A minibinder for a Pseudorhodobacter PAS domain-containing protein

The target was a PAS domain-containing protein from Pseudorhodobacter, possibly a single domain of it, with the sequence: MTQTFANATCSTSPVAQLRAYWEGLRPEGGLPQRAQIDPRGIESALSATFLIERVAPGIARFRIAGMDLADFMGMEVRGLPFSSLFSPAARPGLSTSLETLFQSPAILTMDMVAERGIGRPMLTARLLVMPLFDDLGRLTMGLGCMALSGNVGRSPRRFDVTGTTLTRLDRPTTPIARIPGFTPTVHQAETRQGFAQAAAQFDAPKAKTAAPYLRLVE

The starting binder had the sequence: MSKKDLVELIKLDRKIYTNPNKDLDEQLKRRKKLYKKVFGDAKFKSIDYDVEDMSDEEIEKLAEEFLKNQ

Co-folded model of the target and the binder:
């Protein structure tokens, strides 16, 4: 059943699915808001999906991360700097790319290869990050995913970047990206699946940051 | 799990959050080890992202409250 679907053929599927989902939410000439993200709309990509927030120039942190990220890092990544996924040599370029993502804005894609070592076989990844407005209308959030190809081996796995593309976004004044008849919500009646744990992680309330707390994700 | 280890983990996260460009790989290695010591096999536990502004006393209180709700 749950055979090794983390094979190469599944490695790029989350990128295409997430890109199409994000484009479907995008108003003409604009960007989606964090509040529009419904995990039921990206169910098969959820384990590879994450949400980051810009907290300083060139620095973002994970707010939500699917299980695949925790698996190859060997730890829960929520709250950690996004740069945690990257080798030290890749981090300055990442910082520059993140600022372009948020300031232009732009879609970020990266081709990546994990550091090799004992128990750490060949592992490649394709990264996608797309900008979102936060709940206050600031362009500080990023919706993204990492599609892996190869075997994780012994965690943690950290990545060097082998290629970067920043696609600047147009902002037309008329709504063309609306898809009449397409239902971007996941209110199909039978969306019950066995991955409710990852979906619950994305449904966690957007808590005000006035008080620190710990919580378990279902 | 012990309160001491949980406090150490939260303090480590505060350090990582306030200076994410310094010794990050070393601190992540330490975090992985400590996280496992505190939470064992439980995954997806989260620590509030606002810990960078917490005092040592607030961290102690947070750890105590978490342990009471186990």
């Amino acid at each position: 059943m749950t055979q090794t679907f983390a094979n190469a053929t599944c490695s790029t599927s989350p990128v295409a699915q997430l890109r199409a989902y994000w484009e479907g939410l995008r108003p003409e000439g604009g960007l989606p808001q964090r509040a529009q993200i419904d995990p039921r709309g990206i169910e098969s990509a959820l384990s590879a999906t994450f949400l980051i927030e810009r907290v300083a120039p060139g620095i973002a942190r994970f707010r939500i991360a699917g299980m695949d990220l925790a698996d190859f890092m060997g730890m829960e990544v929520r709250g950690l700097p996004f740069s945690s996924l990257f080798s030290p040599a890749a981090r300055p370029g990442l910082s520059t790319s993140l600022e372009t993502l948020f300031q232009s804005p732009a879609i970020l894609t990266m081709d990546m290869v994990a550091e090799r070592g004992i128990g750490r076989p060949m592992l490649t990844a394709r990264l996608l990050v797309m900008p979102l407005f936060d709940d206050l209308g600031r362009l500080t959030m990023g919706l993204g995913c990492m599609a892996l190809s190869g075997n994780v081996g012994r965690s943690p796995r950290r990545f060097d970047v082998t290629g970067t593309t920043l696609t600047r976004l147009d902002r037309p004044t008329t709504p063309i990206a609306r898809i009449p008849g397409f239902t971007p919500t996941v209110h199909q009646a039978e969306t019950r699946q066995g991955f409710a744990q990852a979906a619950a992680q994305f449904d966690a309330p957007k808590a005000k940051t006035a008080a620190p707390y710990l919580r378990l994700v279902e | 799990m012990s309160k001491k280890d949980l406090v150490e983990l939260i303090k480590l996260d505060r350090k990582i959050y306030t200076n994410p460009n310094k010794d990050l790989d070393e601190q992540l290695k330490r975090r992985k080890k400590l996280y496992k010591k505190v939470f064992g096999d439980a995954k997806f536990k989260s620590i509030d992202y606002d810990v960078e502004d917490m005092s040592d006393e607030e961290i102690e209180k947070l750890a105590e409250e978490f342990l009471k709700n186990q």

All structures and effects on binding were predicted by computer rather than measured.

The first step was Tyr49Asp, which was predicted to bind about as well as the starting design. The binder's loop tyrosine had rested against target Arg63, Arg78 and Gly79. Aspartate formed a salt bridge with Arg63 but also lay near the like charge of target Glu53, so gains and losses may have cancelled. The starting design remained the current lead.

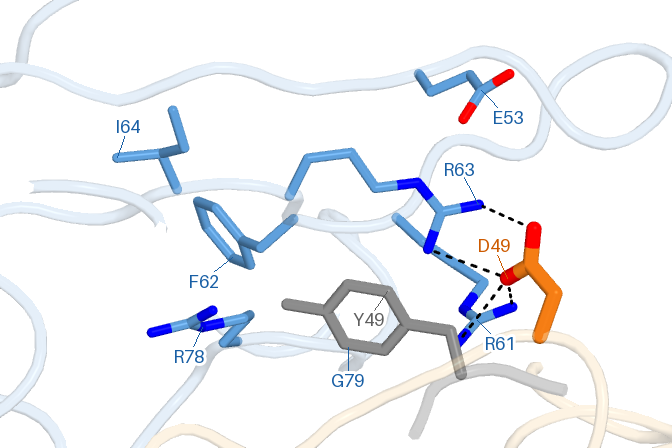
Tyr49Asp near target Glu53, Arg63 and Arg78, with the old side chain gray, the new one orange and target residues blue. Dashes in these pictures mark polar contacts in a single prediction; the discussion ignores those that don't recur across predictions.

For Leu28Ile + Phe44Arg, the computed result was a gain in binding. In the binder's second helix, isoleucine kept the leucine's contacts with target Leu80 and Ser84 but lost Met75. In the loop, arginine lay against target Met67 as phenylalanine had, without the backbone hydrogen bond to Val217. These contacts did not show which mutation helped, and both were carried forward.

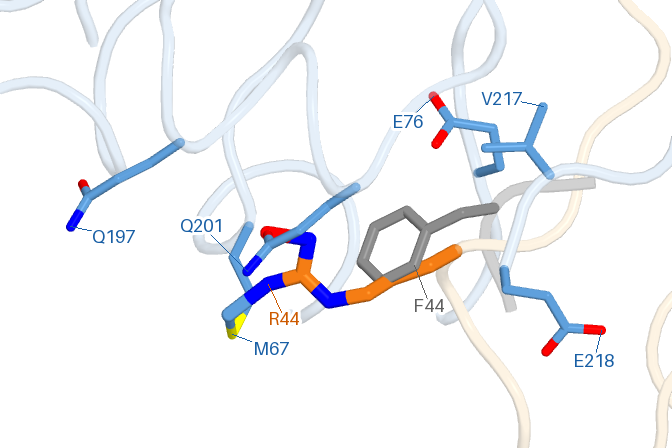
Phe44Arg with target Met67, Glu76 and Val217.

The Lys32Phe variant was predicted to outperform the current lead. In the second helix, lysine had touched target Gly74 and Met75 and hydrogen-bonded to Ser155. Phenylalanine gave up the hydrogen bonds but covered all three residues and Pro156 as well. Methionine and proline are good nonpolar partners for an aromatic ring, which probably accounted for the gain. The mutation was kept.

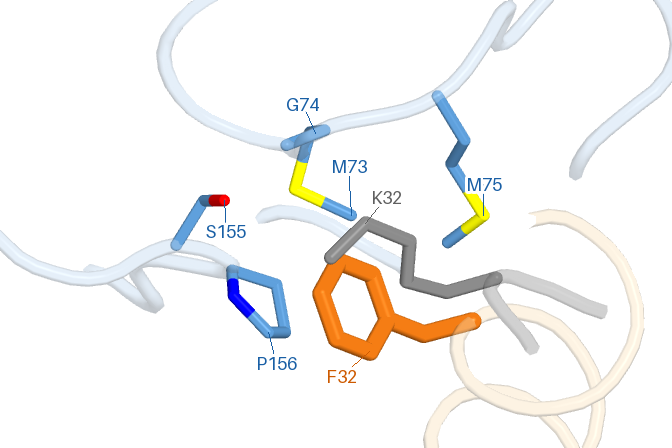
Lys32Phe with target Gly74, Met75, Ser155 and Pro156.

As a variant of the current lead, Glu52Lys was modelled as an equally effective binder. The loop glutamate had formed a salt bridge with target Arg61, whereas lysine found no lasting partner. That bridge evidently contributed little, as is common for ion pairs exposed to water. Glu52 stayed.

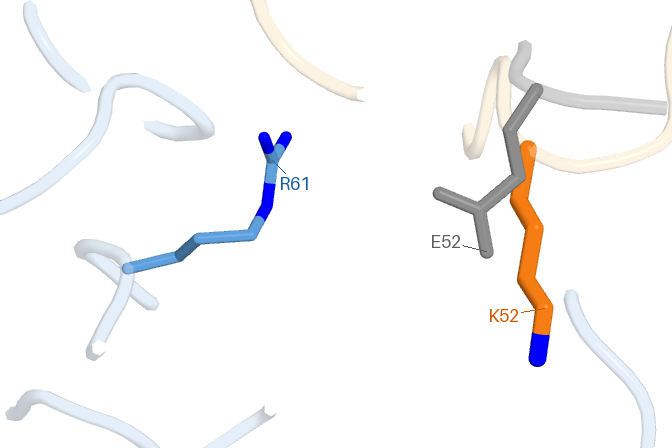
Glu52Lys beside target Arg61.

The prediction for Tyr49Glu was an improvement in binding. By now the loop tyrosine lay against target Leu214. Glutamate made no persistent contact, although binder Tyr17 gained one with target Leu80. An extra negative charge might suit a site rich in arginine, but aspartate had made no difference in the starting design, and the contacts left the gain unexplained. This variant became the current lead.

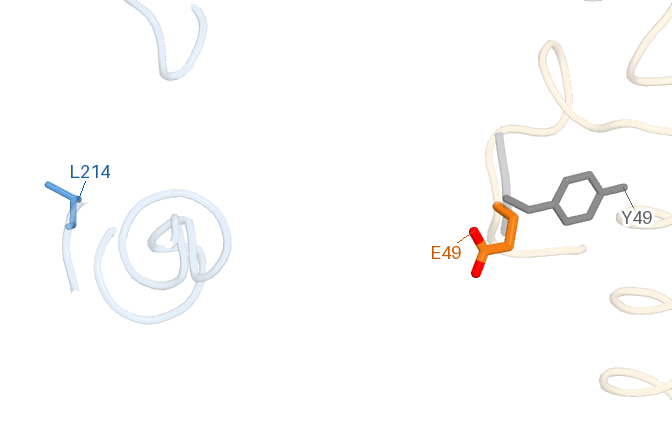
Tyr49Glu beside target Leu214.

Against the target, Phe32Asp was predicted to perform far worse than the current lead. Of the ring's partners, target Gly74, Met75, Ser155 and Pro156, aspartate retained only Met75, and the binder shifted. A short, charged side chain probably could neither cover this patch nor make up for the water it had to shed. The mutation was discarded.

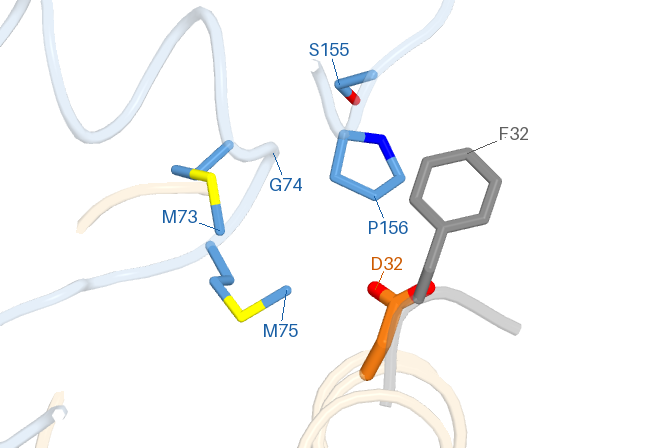
Phe32Asp with target Gly74, Met75, Ser155 and Pro156.

Phe32Arg gave a weaker binder in the prediction and was not kept. Arginine lay along target Gly74 and Met75 and hydrogen-bonded to the Gly74 backbone and to Ser155, but missed Pro156. Its long chain may explain why it cost less than aspartate. As with the original lysine, hydrogen bonds seemed a poor substitute for the ring's nonpolar surface.

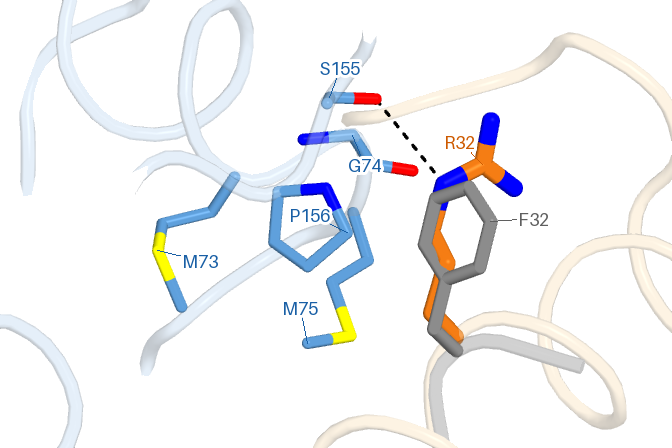
Phe32Arg with target Gly74, Met75, Ser155 and Pro156.

For Arg31Ser + Phe32Asn, the computed outcome was a large loss of binding. Binder Arg31 had rested on target Met75 and Leu80 and hydrogen-bonded to the Glu76 backbone, while Phe32 covered the adjoining patch. With small polar residues at both positions, the binder could not be placed reliably. Too much of the second helix's contact surface had probably gone, though the blame could not be divided. Neither mutation was kept.

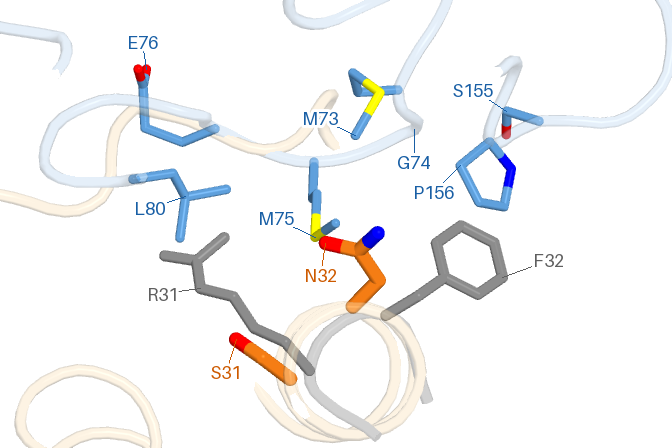
Arg31Ser + Phe32Asn, superimposed on the current lead, near target Met75, Glu76, Leu80 and Pro156.

The Ile28Leu variant, which restored the original residue, was predicted to perform on par with the current lead. Both isomers touched target Leu80 and Ser84, so this nonpolar contact appeared tolerant of either branching pattern. This hinted that the earlier paired gain had come from Phe44Arg, although the binder had changed since then. Ile28 stayed.

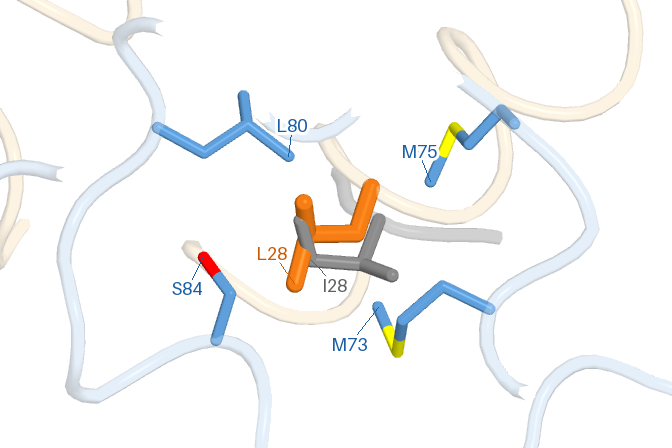
Ile28Leu with target Leu80 and Ser84.

Ile16Tyr was modelled as a much weaker binder than the current lead. In the first helix, tyrosine met target Leu80 and Pro81 just as isoleucine had. However, the binder moved, its Tyr17 losing Leu80 and its Pro20 losing Pro81. The larger ring probably pushed its neighbours off the surface, and the mutation was dropped.

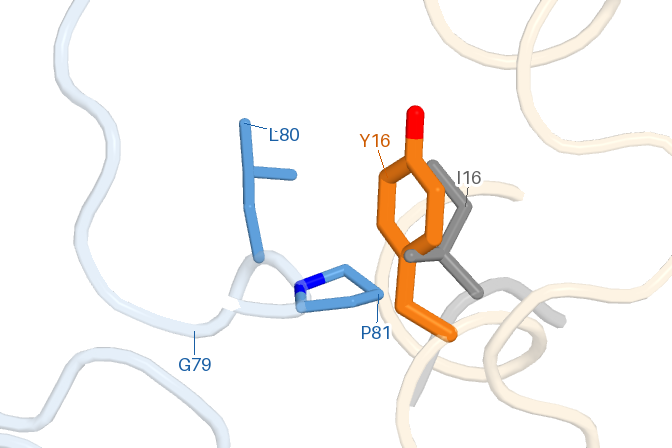
Ile16Tyr with target Leu80 and Pro81, the current lead superimposed on the variant.

The computed effect of Tyr35Trp was a loss of binding. In the second helix, tryptophan kept the tyrosine's contacts with target Met75 and Glu76, but the binder shifted and its Tyr17 left target Leu80. New contacts elsewhere did not compensate. The wider indole may have fitted only by displacing the helix, and Tyr35 was retained.

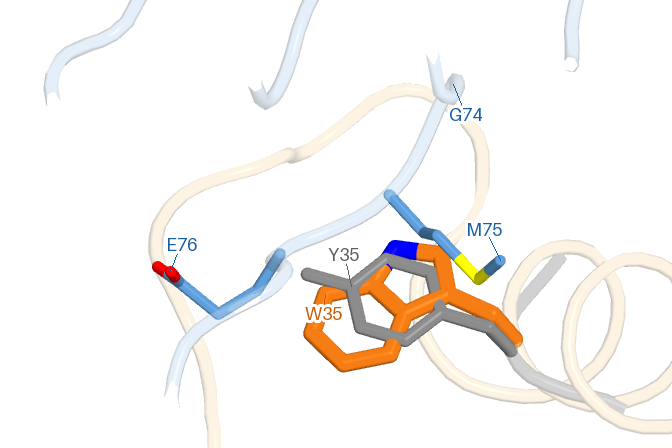
Tyr35Trp with target Met75 and Glu76.

The Leu24Trp variant was predicted to fare much worse than the current lead. Leucine, early in the second helix, had nestled against target Ser83 and Arg91. Tryptophan lay instead on Ile59 and Pro81, the usual partners of binder Pro20, which lost Pro81 as the binder moved. The ring was apparently too large for the leucine's place and was not kept.

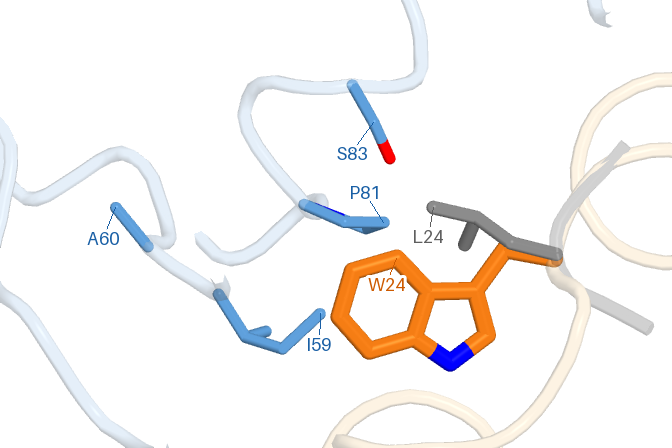
Leu24Trp with target Ile59, Pro81 and Ser83, the current lead superimposed on the variant.

As a variant of the current lead, Asp50Tyr was expected to bind more weakly. The loop aspartate had formed a salt bridge with target Arg61, whereas tyrosine only grazed Arg63, and the binder shifted. Given the indifference to Glu52Lys, Asp50 may have been the more important acidic partner for Arg61, though the added bulk could also have hurt. Asp50 stayed.

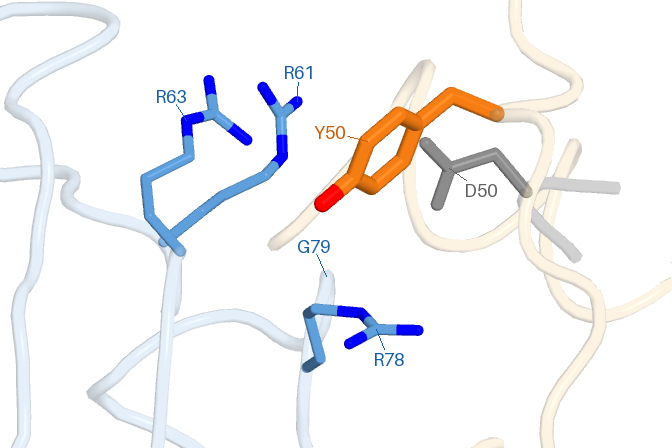
Asp50Tyr with target Arg61 and Arg63.

For Lys43Tyr, the prediction was a large drop in binding. The loop lysine had lain against target Ala70 and Gly74, with a salt bridge to Asp71 and a backbone hydrogen bond to Glu76. Tyrosine kept these partners and added Met67 and Met75, but offered Asp71 only a neutral hydrogen bond. The charge pairing seemed to matter more than the extra surface, and the mutation was discarded.

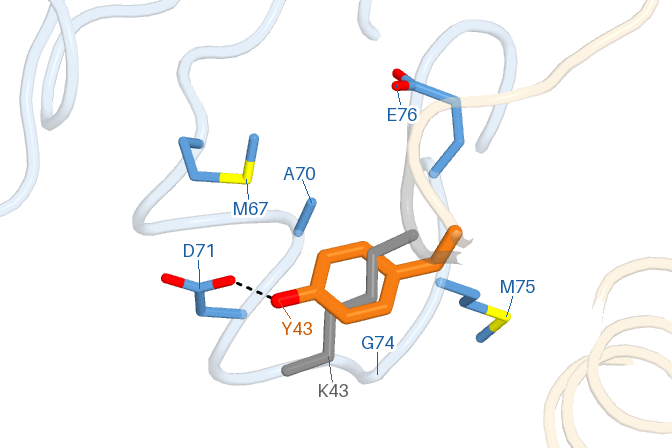
Lys43Tyr with target Met67, Ala70, Asp71 and Met75.

Asp48Asn was predicted to perform about as well as the current lead. In the binder's loop, a salt bridge with target Arg78 became a hydrogen bond. Here a neutral polar group of the same size appeared sufficient. Asp48 remained in place.

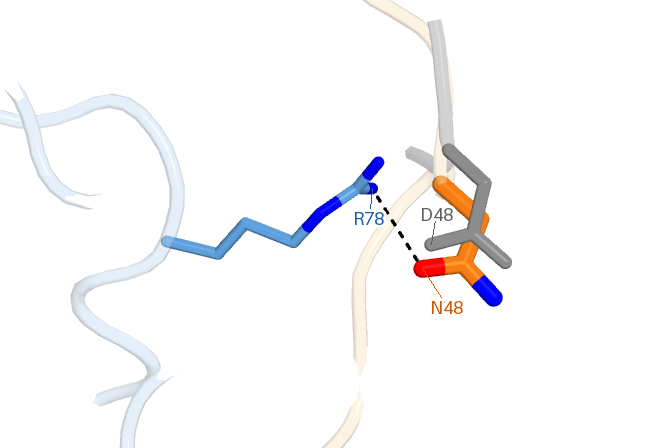
Asp48Asn beside target Arg78.

Leu24Gln + Asp25Glu gave a far weaker binder in the modelling. Glutamine replaced the leucine's packing against target Ser83 and Arg91 with a hydrogen bond to Ser83. Glutamate preserved the aspartate's contact with target Pro88 and its salt bridges to Arg91 and Arg158, yet the binder shifted. Lost nonpolar packing was a plausible cause, but the longer acid could also have displaced the helix. Neither mutation was kept.

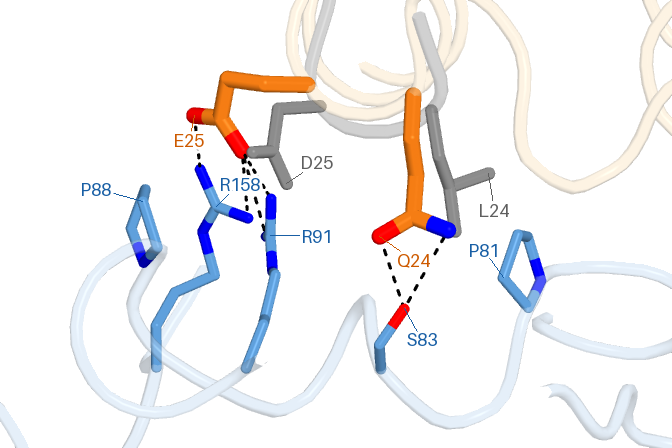
Leu24Gln + Asp25Glu with target Ser83, Arg91 and Arg158, the current lead superimposed on the variant.

The computed outcome for Asp25Lys was a large loss of binding. Lysine held no stable contact where aspartate had bridged target Arg91 and Arg158, and the binder changed position. Reversing the charge beside two arginines presumably turned attraction into repulsion. The mutation was dropped.

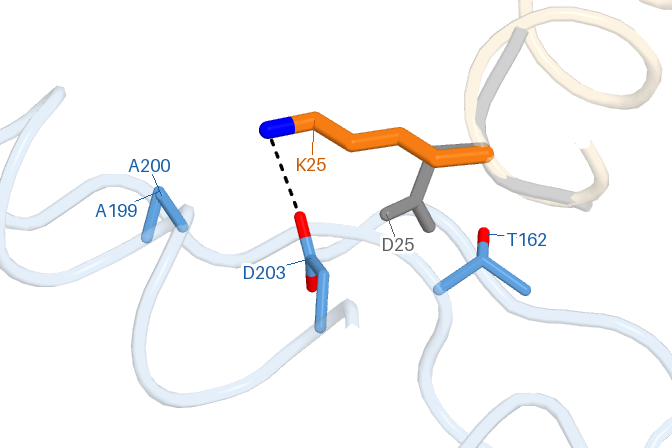
Asp25Lys with target Thr162, Ala199, Ala200 and Asp203, the current lead superimposed on the variant.

The best design overall carried Leu28Ile + Lys32Phe + Phe44Arg + Tyr49Glu. It was predicted to bind far better than the starting design, with a confidently modelled interface. Its sequence was: MSKKDLVELIKLDRKIYTNPNKDLDEQIKRRFKLYKKVFGDAKRKSIDEDVEDMSDEEIEKLAEEFLKNQ

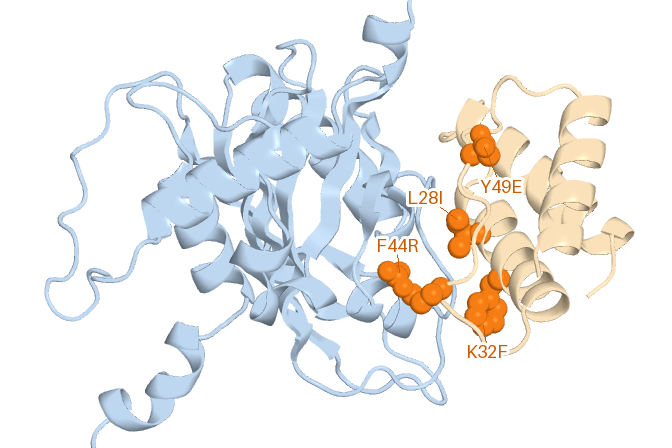
The final complex, with the target pale blue, the binder pale orange and the mutated side chains as orange spheres.

For this target, the predictions favored closely fitted nonpolar side chains on the binder's first two helices. Position 32 did best with phenylalanine over target Gly74, Met75, Ser155 and Pro156, and worse with every charged residue tried. Isoleucine at binder position 16 and either isoleucine or leucine at 28 suited target Leu80, while binder Leu24 suited target Ser83 and Arg91, and binder Tyr35 suited target Met75 and Glu76. Larger aromatic residues at 16, 24 and 35 were best avoided, as were small polar residues at 31 and 32 together.

Around this core, the predictions favored specific charge pairs: binder Asp25 with target Arg91 and Arg158, binder Lys43 with target Asp71, and binder Asp50 with target Arg61. Reversing the first charge or replacing either of the others with tyrosine was costly. Binder Arg44, which ended up paired with target Glu76, and binder Glu49 were also favored, for less certain reasons, while the charges at binder positions 48 and 52 each appeared dispensable.